Biochemist: The target is 5-carboxymethyl-2-hydroxymuconate isomerase from Vibrionaceae.

Target sequence: MPNLVMEYSDALEGRLNIHSVLQDMHQIMIDSELFECNSIRSRTLRTHLWLIGESEDQHNFIHVSIELLEGRNNEQKKALSESIFQLLVDQASWVGSLSVNVREMDKECFHKQCNL

Starting minibinder: SFSSLSKEEKKKEAEKRLDEAIELYEEDHPDEEEVKEKIKEAKELYSDEQIADLFDIAVSNFKDAKERKDPYAIEQAFKFLVAASLVR

This is the structural model for those sequences.
């Protein structure tokens, strides 16, 4: 069950189409063919207070975290993270800090309900 | 005026001037001449295609913010839409 969370500095609001970027990332998750389509969850978190390095208010960020269940190999996880990062570079290269991380969830600790 | 810059470098420099203009205008006593100068510089650096894209993005962002009924997003998207309109 993959979860994608896009954290971003709120100064990006109005200057980047946050909704469109999230939709494109969600489509990359679908196109990877690593997951059942109905299992993919994507959302944003807008951040109102942030610090980057030694500057406070002159740099923005986007950080994407992808959590997925065990069972994918490292090449699959790297390819996924590279695809998401390339999208960020293509659409938000002017943002000072761009990052993507992929990590595995412990399936013994994961529970879900799906009443779609 | 920056003839040696690549297309992408010009875009980054234009975006910087646009951001500076918005920040200046938000000050308690904005220097209107400095704001106009930053807008002029951004306009010179953007291509016509980039200006059209900028405006389309600004409109789309404003509509999305209104639909979400998010006061912060609405305010920020409106400021950016105004700036994009001045560059056009």
């Amino acid at each position: 069950m993959p979860n994608l969370v896009m954290e971003y500095s709120d100064a990006l609001e109005g200057r980047l189409n946050i909704h469109s970027v999230l939709q494109d990332m969600h489509q990359i998750m679908i196109d990877s063919e690593l997951f059942e389509c109905n299992s993919i969850r994507s959302r944003t978190l807008r951040t109102h207070l942030w610090l980057i390095g030694e500057s406070e208010d002159q740099h923005n960020f986007i950080h994407v975290s992808i959590e997925l269940l065990e069972g994918r190999n490292n090449e699959q996880k790297k390819a996924l993270s590279e695809s998401i990062f390339q999208l960020l570079v293509d659409q938000a290269s002017w943002v000072g800090s761009l990052s993507v991380n992929v990590r595995e969830m412990d399936k013994e600790c994961f529970h879900k309900q799906c009443n779609l | 005026s920056f003839s040696s810059l690549s297309k992408e470098e010009k875009k980054k420099e234009a975006e910087k001037r646009l951001d500076e203009a918005i920040e200046l205008y938000e000050e308690d006593h904005p220097d209107e001449e400095e704001v106009k100068e930053k807008i002029k510089e951004a306009k010179e650096l953007y291509s016509d295609e980039q200006i059209a894209d900028l405006f389309d993005i600004a409109v789309s962002n404003f509509k999305d913010a209104k639909e979400r009924k998010d006061p912060y997003a609405i305010e920020q998207a409106f400021k950016f839409l105004v700036a994009a309109s001045l560059v056009r």

Structural biologist: Every structure here, and every gain, loss or neutral effect, is a computational estimate rather than a measurement.

Biochemist: Any binding penalty from swapping the binder's glutamate 15 to aspartate and phenylalanine 80 to tyrosine?

Structural biologist: None predicted; it's a bonus, and this mutant becomes the current lead. In helix 1, Glu15 only grazes the target's Trp94, and Asp15 has no steady partner. In helix 4, Tyr80 lies against the target's Gly14 and Arg15, as Phe80 does. These contacts don't explain the gain or single out either swap.

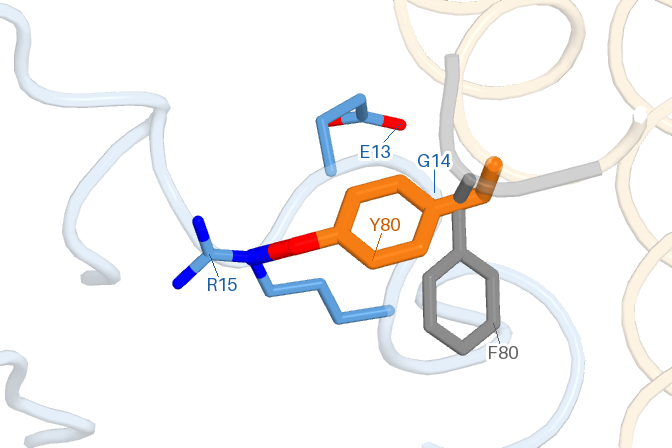
Phenylalanine 80 to tyrosine beside the target's Glu13, Gly14 and Arg15, with the old side chain gray, the new one orange and target residues blue. The close-ups each come from a single predicted structure, whose polar contacts are dashed; a bond that most other predictions lack is treated as absent in the text.

Biochemist: Would you keep or drop a mutant with aspartate 64 to leucine, alanine 73 to tyrosine and tyrosine 80 to methionine?

Structural biologist: Drop it; predicted binding suffers badly, and no reliable pose emerges. Leucine cannot make Asp64's hydrogen bond from helix 3 to the target's His19, methionine lacks Tyr80's flat ring, and position 73 gains bulk near the target's Glu13 and Arg46. Any could be responsible.

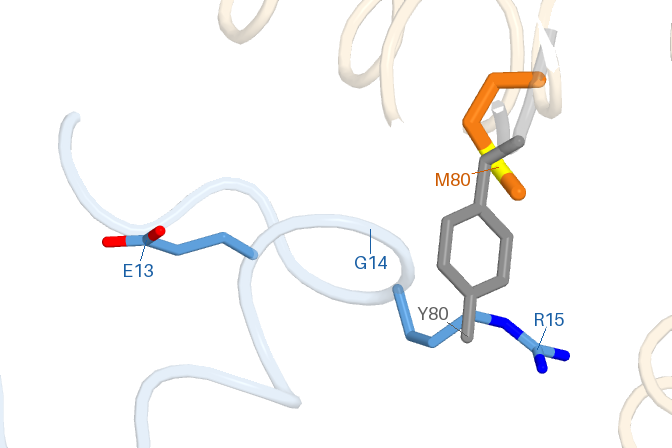
Tyrosine 80 to methionine beside the target's Glu13, Gly14 and Arg15.

Biochemist: Is glutamate 23 to glutamine likely to strengthen binding?

Structural biologist: No, it's predicted to be about neutral, so the lead stays. Neither side chain at this helix 1 position steadily touches the target, so its charge probably matters little.

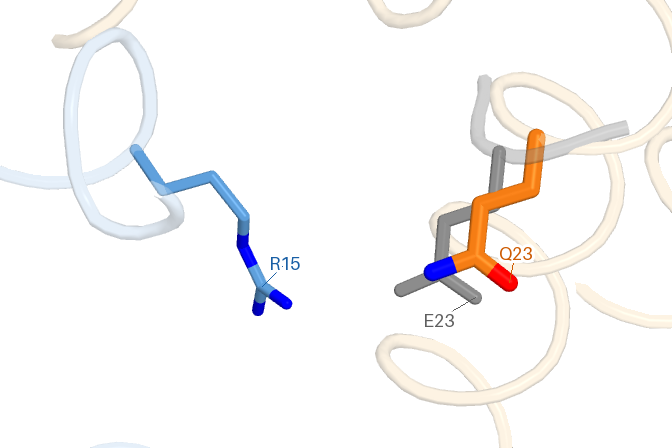
Glutamate 23 to glutamine, with the target's Arg15.

Biochemist: Is asparagine 61 to leucine favourable or unfavourable for binding?

Structural biologist: Strongly unfavourable in the prediction, with no trustworthy pose. From helix 3, Asn61 hydrogen-bonds to the target's Asn17 and Gly14 backbone. Leucine is similar in size but can make neither bond, which suggests this spot needs the amide.

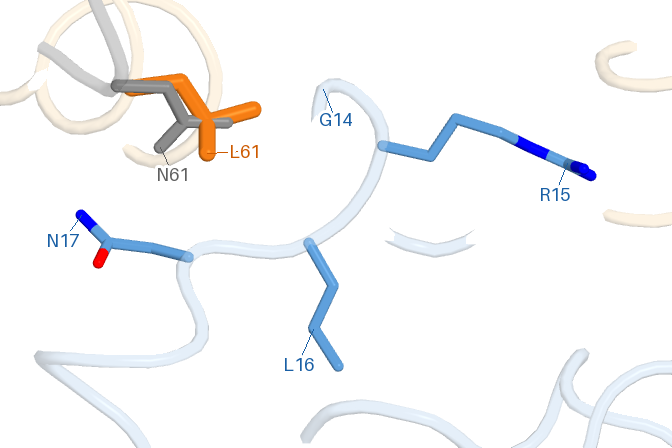
Asparagine 61 to leucine beside the target's Gly14 through Asn17.

Biochemist: Is glutamine 76 to histidine worth synthesizing for tighter binding?

Structural biologist: No, it's predicted to bind worse. Gln76, in helix 4, rests against the target's Glu13, while the mutant's placement is uncertain. A shorter, stiffer side chain may fit that loop less well.

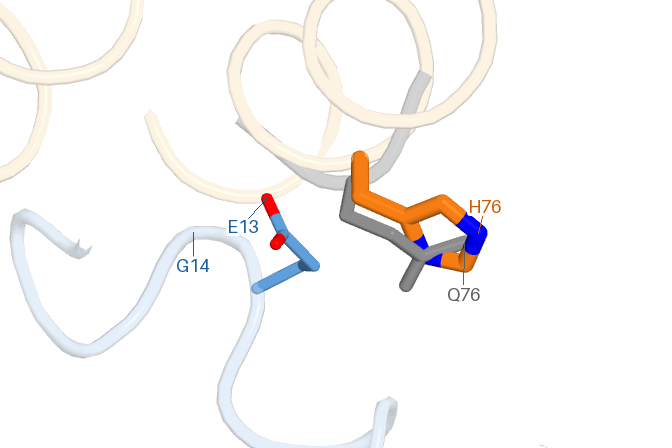
Glutamine 76 to histidine beside the target's Glu13 and Gly14.

Biochemist: Any penalty from asparagine 61 to histidine, arginine 68 to lysine and tyrosine 80 to histidine?

Structural biologist: Yes, a large predicted penalty, and no dependable pose. The swaps alter Asn61's hydrogen-bonding group, shrink the ring at 80 and shorten Arg68, which in helix 3 forms a salt bridge with the target's Glu13 and touches its His19. Their effects can't be separated.

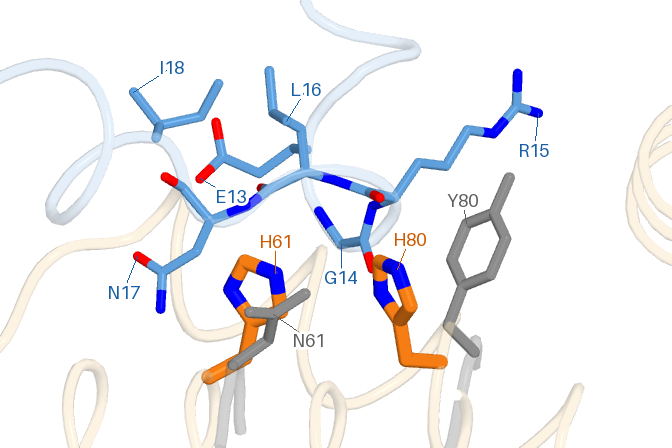
Asparagine 61 to histidine and tyrosine 80 to histidine, laid onto the lead's pose beside the target's Glu13 through Ile18.

Biochemist: Would you keep or drop glutamine 76 to arginine?

Structural biologist: Keep it; modelled binding improves, making it the current lead. Where Gln76 only leans on the target's Glu13, Arg76 touches both Ala11 and Glu13 and hydrogen-bonds to their backbones. Its length and hydrogen-bond donors probably suit those carbonyls. The binder's Asp15 also gains a salt bridge to the target's Arg15.

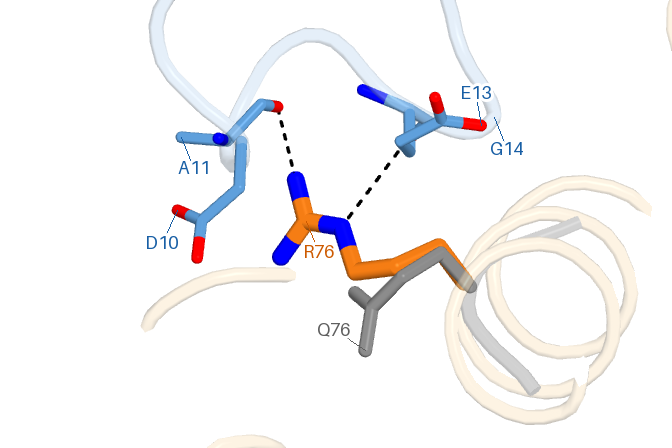
Glutamine 76 to arginine beside the target's Asp10, Ala11, Glu13 and Gly14.

Biochemist: Are aspartate 70 to glutamate, arginine 76 to phenylalanine and tyrosine 80 to alanine together likely to strengthen binding?

Structural biologist: No, they're predicted to weaken it greatly, leaving the pose unresolved. Phenylalanine can't make Arg76's hydrogen bonds, and alanine removes the ring at 80. Glutamate lengthens Asp70, a loop residue that pairs with the target's Arg46 but also lies near its negative Glu13. All three are suspects.

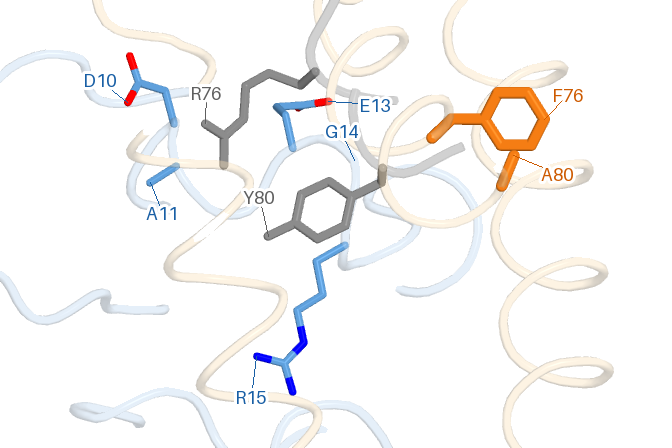
Arginine 76 to phenylalanine and tyrosine 80 to alanine, laid onto the lead's pose beside the target's Ala11, Glu13, Gly14 and Arg15.

Biochemist: Favourable or unfavourable: glutamate 37 to glutamine, aspartate 64 to isoleucine and tyrosine 80 to isoleucine?

Structural biologist: Very unfavourable, by the prediction, and without a credible pose. Glu37, in helix 2, has no steady target contact. Losing Asp64's hydrogen bond to the target's His19, or Tyr80's ring over its Gly14 and Arg15, seems the likelier cause.

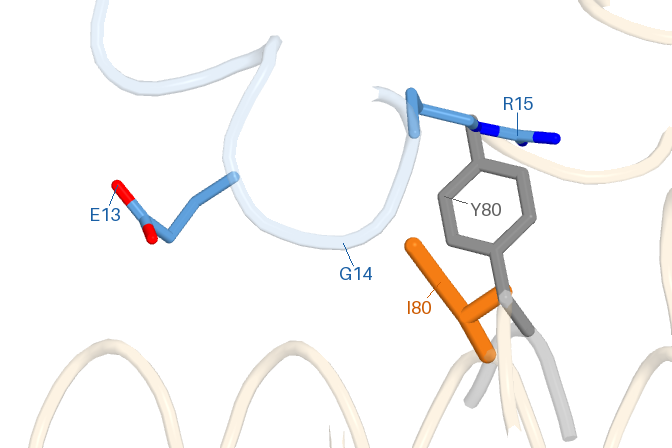
Tyrosine 80 to isoleucine beside the target's Glu13, Gly14 and Arg15.

Biochemist: Is a mutant with phenylalanine 55 to tyrosine, isoleucine 57 to glutamine and lysine 66 to leucine worth making?

Structural biologist: Yes, likely worth it; predicted binding improves, and it becomes the current lead. All three sit in helix 3 with no steady target contact before or after, so the interface offers no explanation, and no single swap earns the credit.

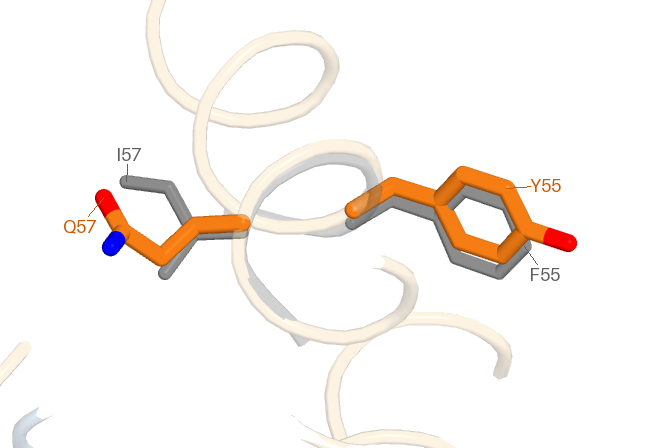
Isoleucine 57 to glutamine and phenylalanine 55 to tyrosine, with no target residue close enough to draw.

Biochemist: Any binding penalty from alanine 77 to threonine?

Structural biologist: None; it's a predicted bonus, and Thr77 joins the lead. Both residues merely brush the target's Gly14 from helix 4. The binder's Ala73 gains contact with the target's Glu13, but Arg68 loses its salt bridge there and its like-charge approach to Arg46, while Asn61 loses its bond to Gly14. That mixed exchange leaves the reason unclear.

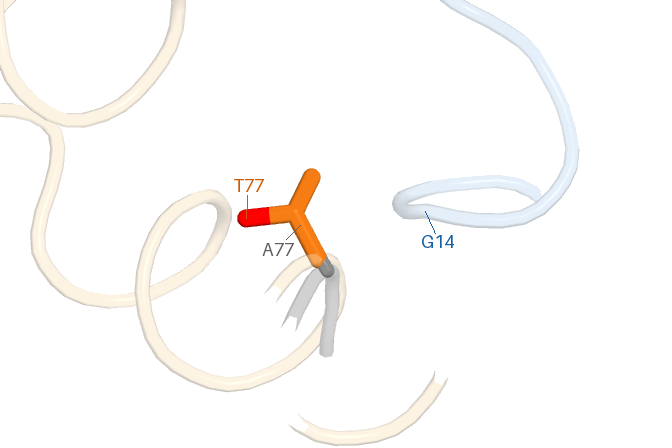
Alanine 77 to threonine beside the target's Gly14.

Biochemist: Keep or drop aspartate 19 to glutamine, lysine 43 to isoleucine and threonine 77 to alanine?

Structural biologist: Drop them; computed binding falls sharply, with no convincing pose. Neutral glutamine can't keep the salt bridge from Asp19, in helix 1, to the target's Arg15, and Ala77 undoes the previous gain. Lys43, in helix 2, has no steady target contact, but isn't cleared either.

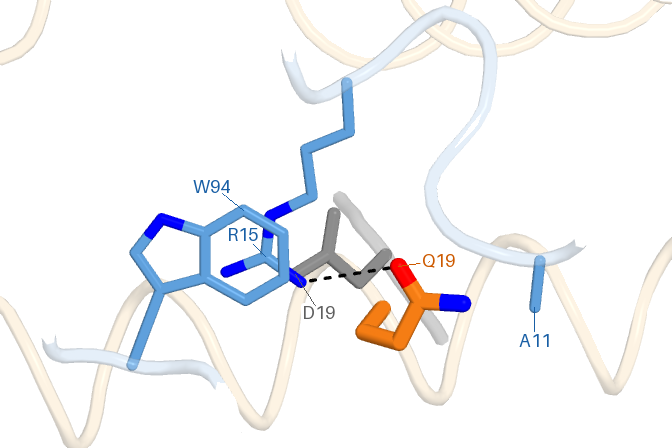
Aspartate 19 to glutamine, with the target's Ala11, Arg15 and Trp94.

Biochemist: Is tyrosine 72 to lysine likely to strengthen binding?

Structural biologist: No, the prediction is much weaker binding. Tyr72, in helix 4, covers the target's Asp10, Glu13 and Arg46 and hydrogen-bonds to the Asp10 backbone. Lys72 touches only the positive Arg46, and the binder's Arg76 shifts its bond from Ala11 to Asp10. Despite the nearby acids, a broad ring seems more useful here than a positive charge.

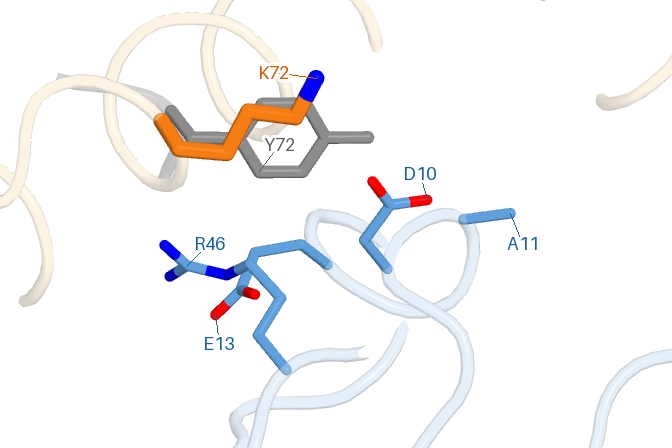
Tyrosine 72 to lysine beside the target's Asp10, Ala11, Glu13 and Arg46.

Biochemist: Are aspartate 28 to asparagine and aspartate 64 to arginine together favourable or unfavourable?

Structural biologist: Markedly unfavourable, as modelled. Loop position 28 has no steady target contact either way. Arg64 only skims the target's Asn17, His19 and Gln23, without Asp64's hydrogen bond, and the binder's Arg68 also leaves His19. That points to position 64, though the swap isn't isolated.

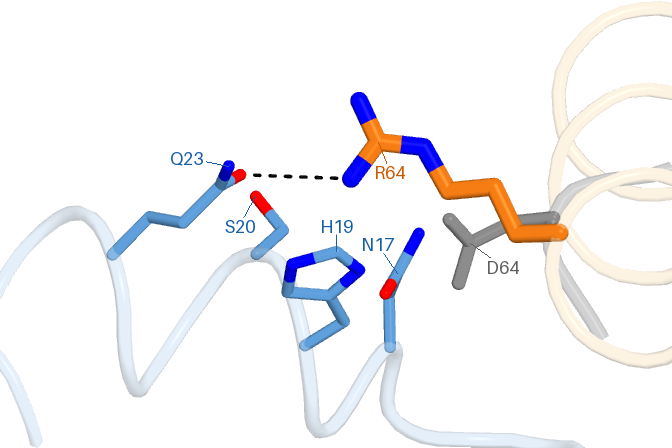
Aspartate 64 to arginine beside the target's Asn17, His19, Ser20 and Gln23.

Biochemist: Is aspartate 15 to asparagine with aspartate 70 to asparagine worth synthesizing?

Structural biologist: No, it's expected to bind far worse, and no firm pose appears. The binder's Asp15 and Asp70 form salt bridges with the target's Arg15 and Arg46, respectively. Asparagine keeps the shape without the charge, so charge probably matters at one or both.

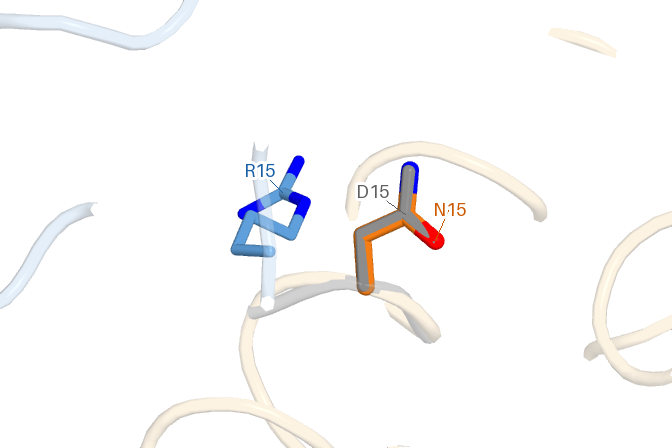
Aspartate 15 to asparagine, laid onto the lead's pose beside the target's Arg15.

Biochemist: Any penalty from aspartate 19 to glutamine, glutamate 26 to isoleucine and threonine 77 to alanine?

Structural biologist: Yes, a heavy predicted one. Position 19 trades its salt bridge with the target's Arg15 for a hydrogen bond to the Ala11 backbone, and the binder's Lys11 ends up near Arg15, positive against positive. Asn61 switches from the target's Asn17 to its loop backbone. Position 26 stays out of steady contact and 77 still brushes Gly14. The blame may be shared.

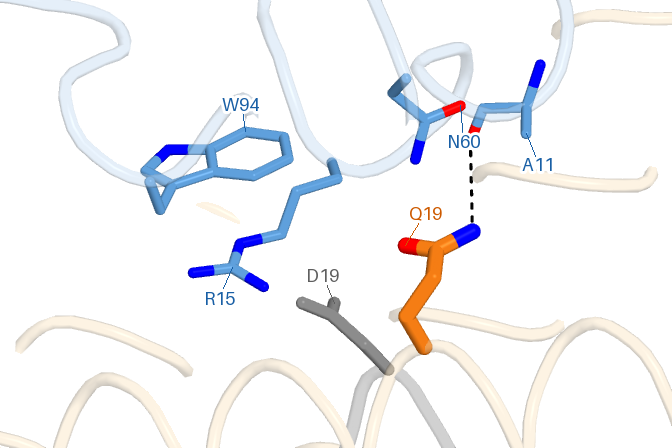
Aspartate 19 to glutamine, with the target's Ala11, Arg15, Asn60 and Trp94.

Biochemist: Would you keep or drop aspartate 19 to glutamine alone?

Structural biologist: Drop it; predicted binding suffers. Gln19 still touches the target's Arg15, but a hydrogen bond replaces the salt bridge, and the binder's Asp15 loses its bridge too. The two acids seem to hold that arginine together. The loss is smaller than in either triple mutant containing this swap, suggesting their other swaps add to it.

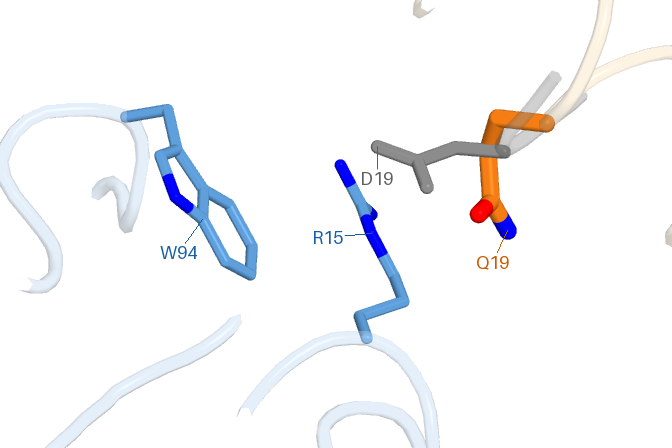
Aspartate 19 to glutamine, with the target's Arg15 and Trp94.

Biochemist: Is aspartate 19 to glutamine with tyrosine 80 to phenylalanine likely to strengthen binding?

Structural biologist: No, it's predicted to weaken it severely. Gln19 now only grazes the target's Ala11, and the binder's Lys11 nears the like-charged Arg15. Phe80 keeps Tyr80's contacts with Gly14 and Arg15, yet the loss exceeds that of Gln19 alone. So the hydroxyl appears to help, at least in this background.

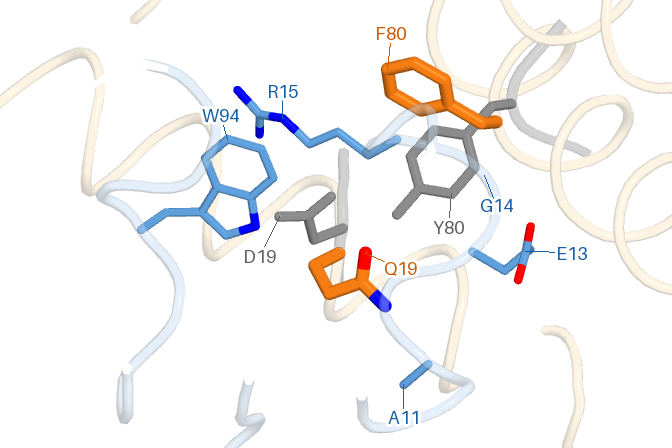
Tyrosine 80 to phenylalanine and aspartate 19 to glutamine, with the target's Ala11, Glu13, Gly14, Arg15 and Trp94.

Biochemist: Which design comes out best overall?

Structural biologist: The current lead, carrying Asp15, Tyr55, Gln57, Leu66, Arg76, Thr77 and Tyr80. It is predicted to bind far better than the start, with a confidently modelled interface.

Final sequence: SFSSLSKEEKKKEADKRLDEAIELYEEDHPDEEEVKEKIKEAKELYSDEQIADLYDQAVSNFKDALERKDPYAIERTFKYLVAASLVR

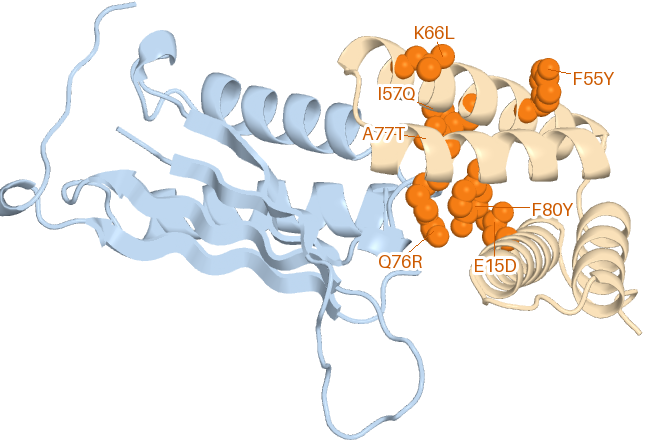
The final complex, with the target pale blue, the binder pale orange and side chains that differ from the start as orange spheres.

Biochemist: What does this target want from a binder?

Structural biologist: The predictions favour a polar grip around the target's Glu13 to Asn17 loop. Its Arg15 is met by aspartates at binder positions 15 and 19, and its Arg46 by Asp70. Helix 3 supplies short hydrogen-bonding side chains, Asn61 for the target's Asn17 and Asp64 for its His19, which Arg68 also touches. Helix 4 supplies Arg76 for the target's Ala11 and Glu13 backbone, and two tyrosines: Tyr72 over Asp10, Glu13 and Arg46, and Tyr80 over Gly14 and Arg15. Thr77 and the combined swaps at 55, 57 and 66 are favoured for less obvious reasons.

The models argue against neutralizing those acids, replacing hydrogen-bonding side chains with greasy ones, or giving up either tyrosine. Single swaps support this at 19, 61, 72 and 76; the cases for 15, 64, 68, 70 and 80 rest on combined mutants and are less certain.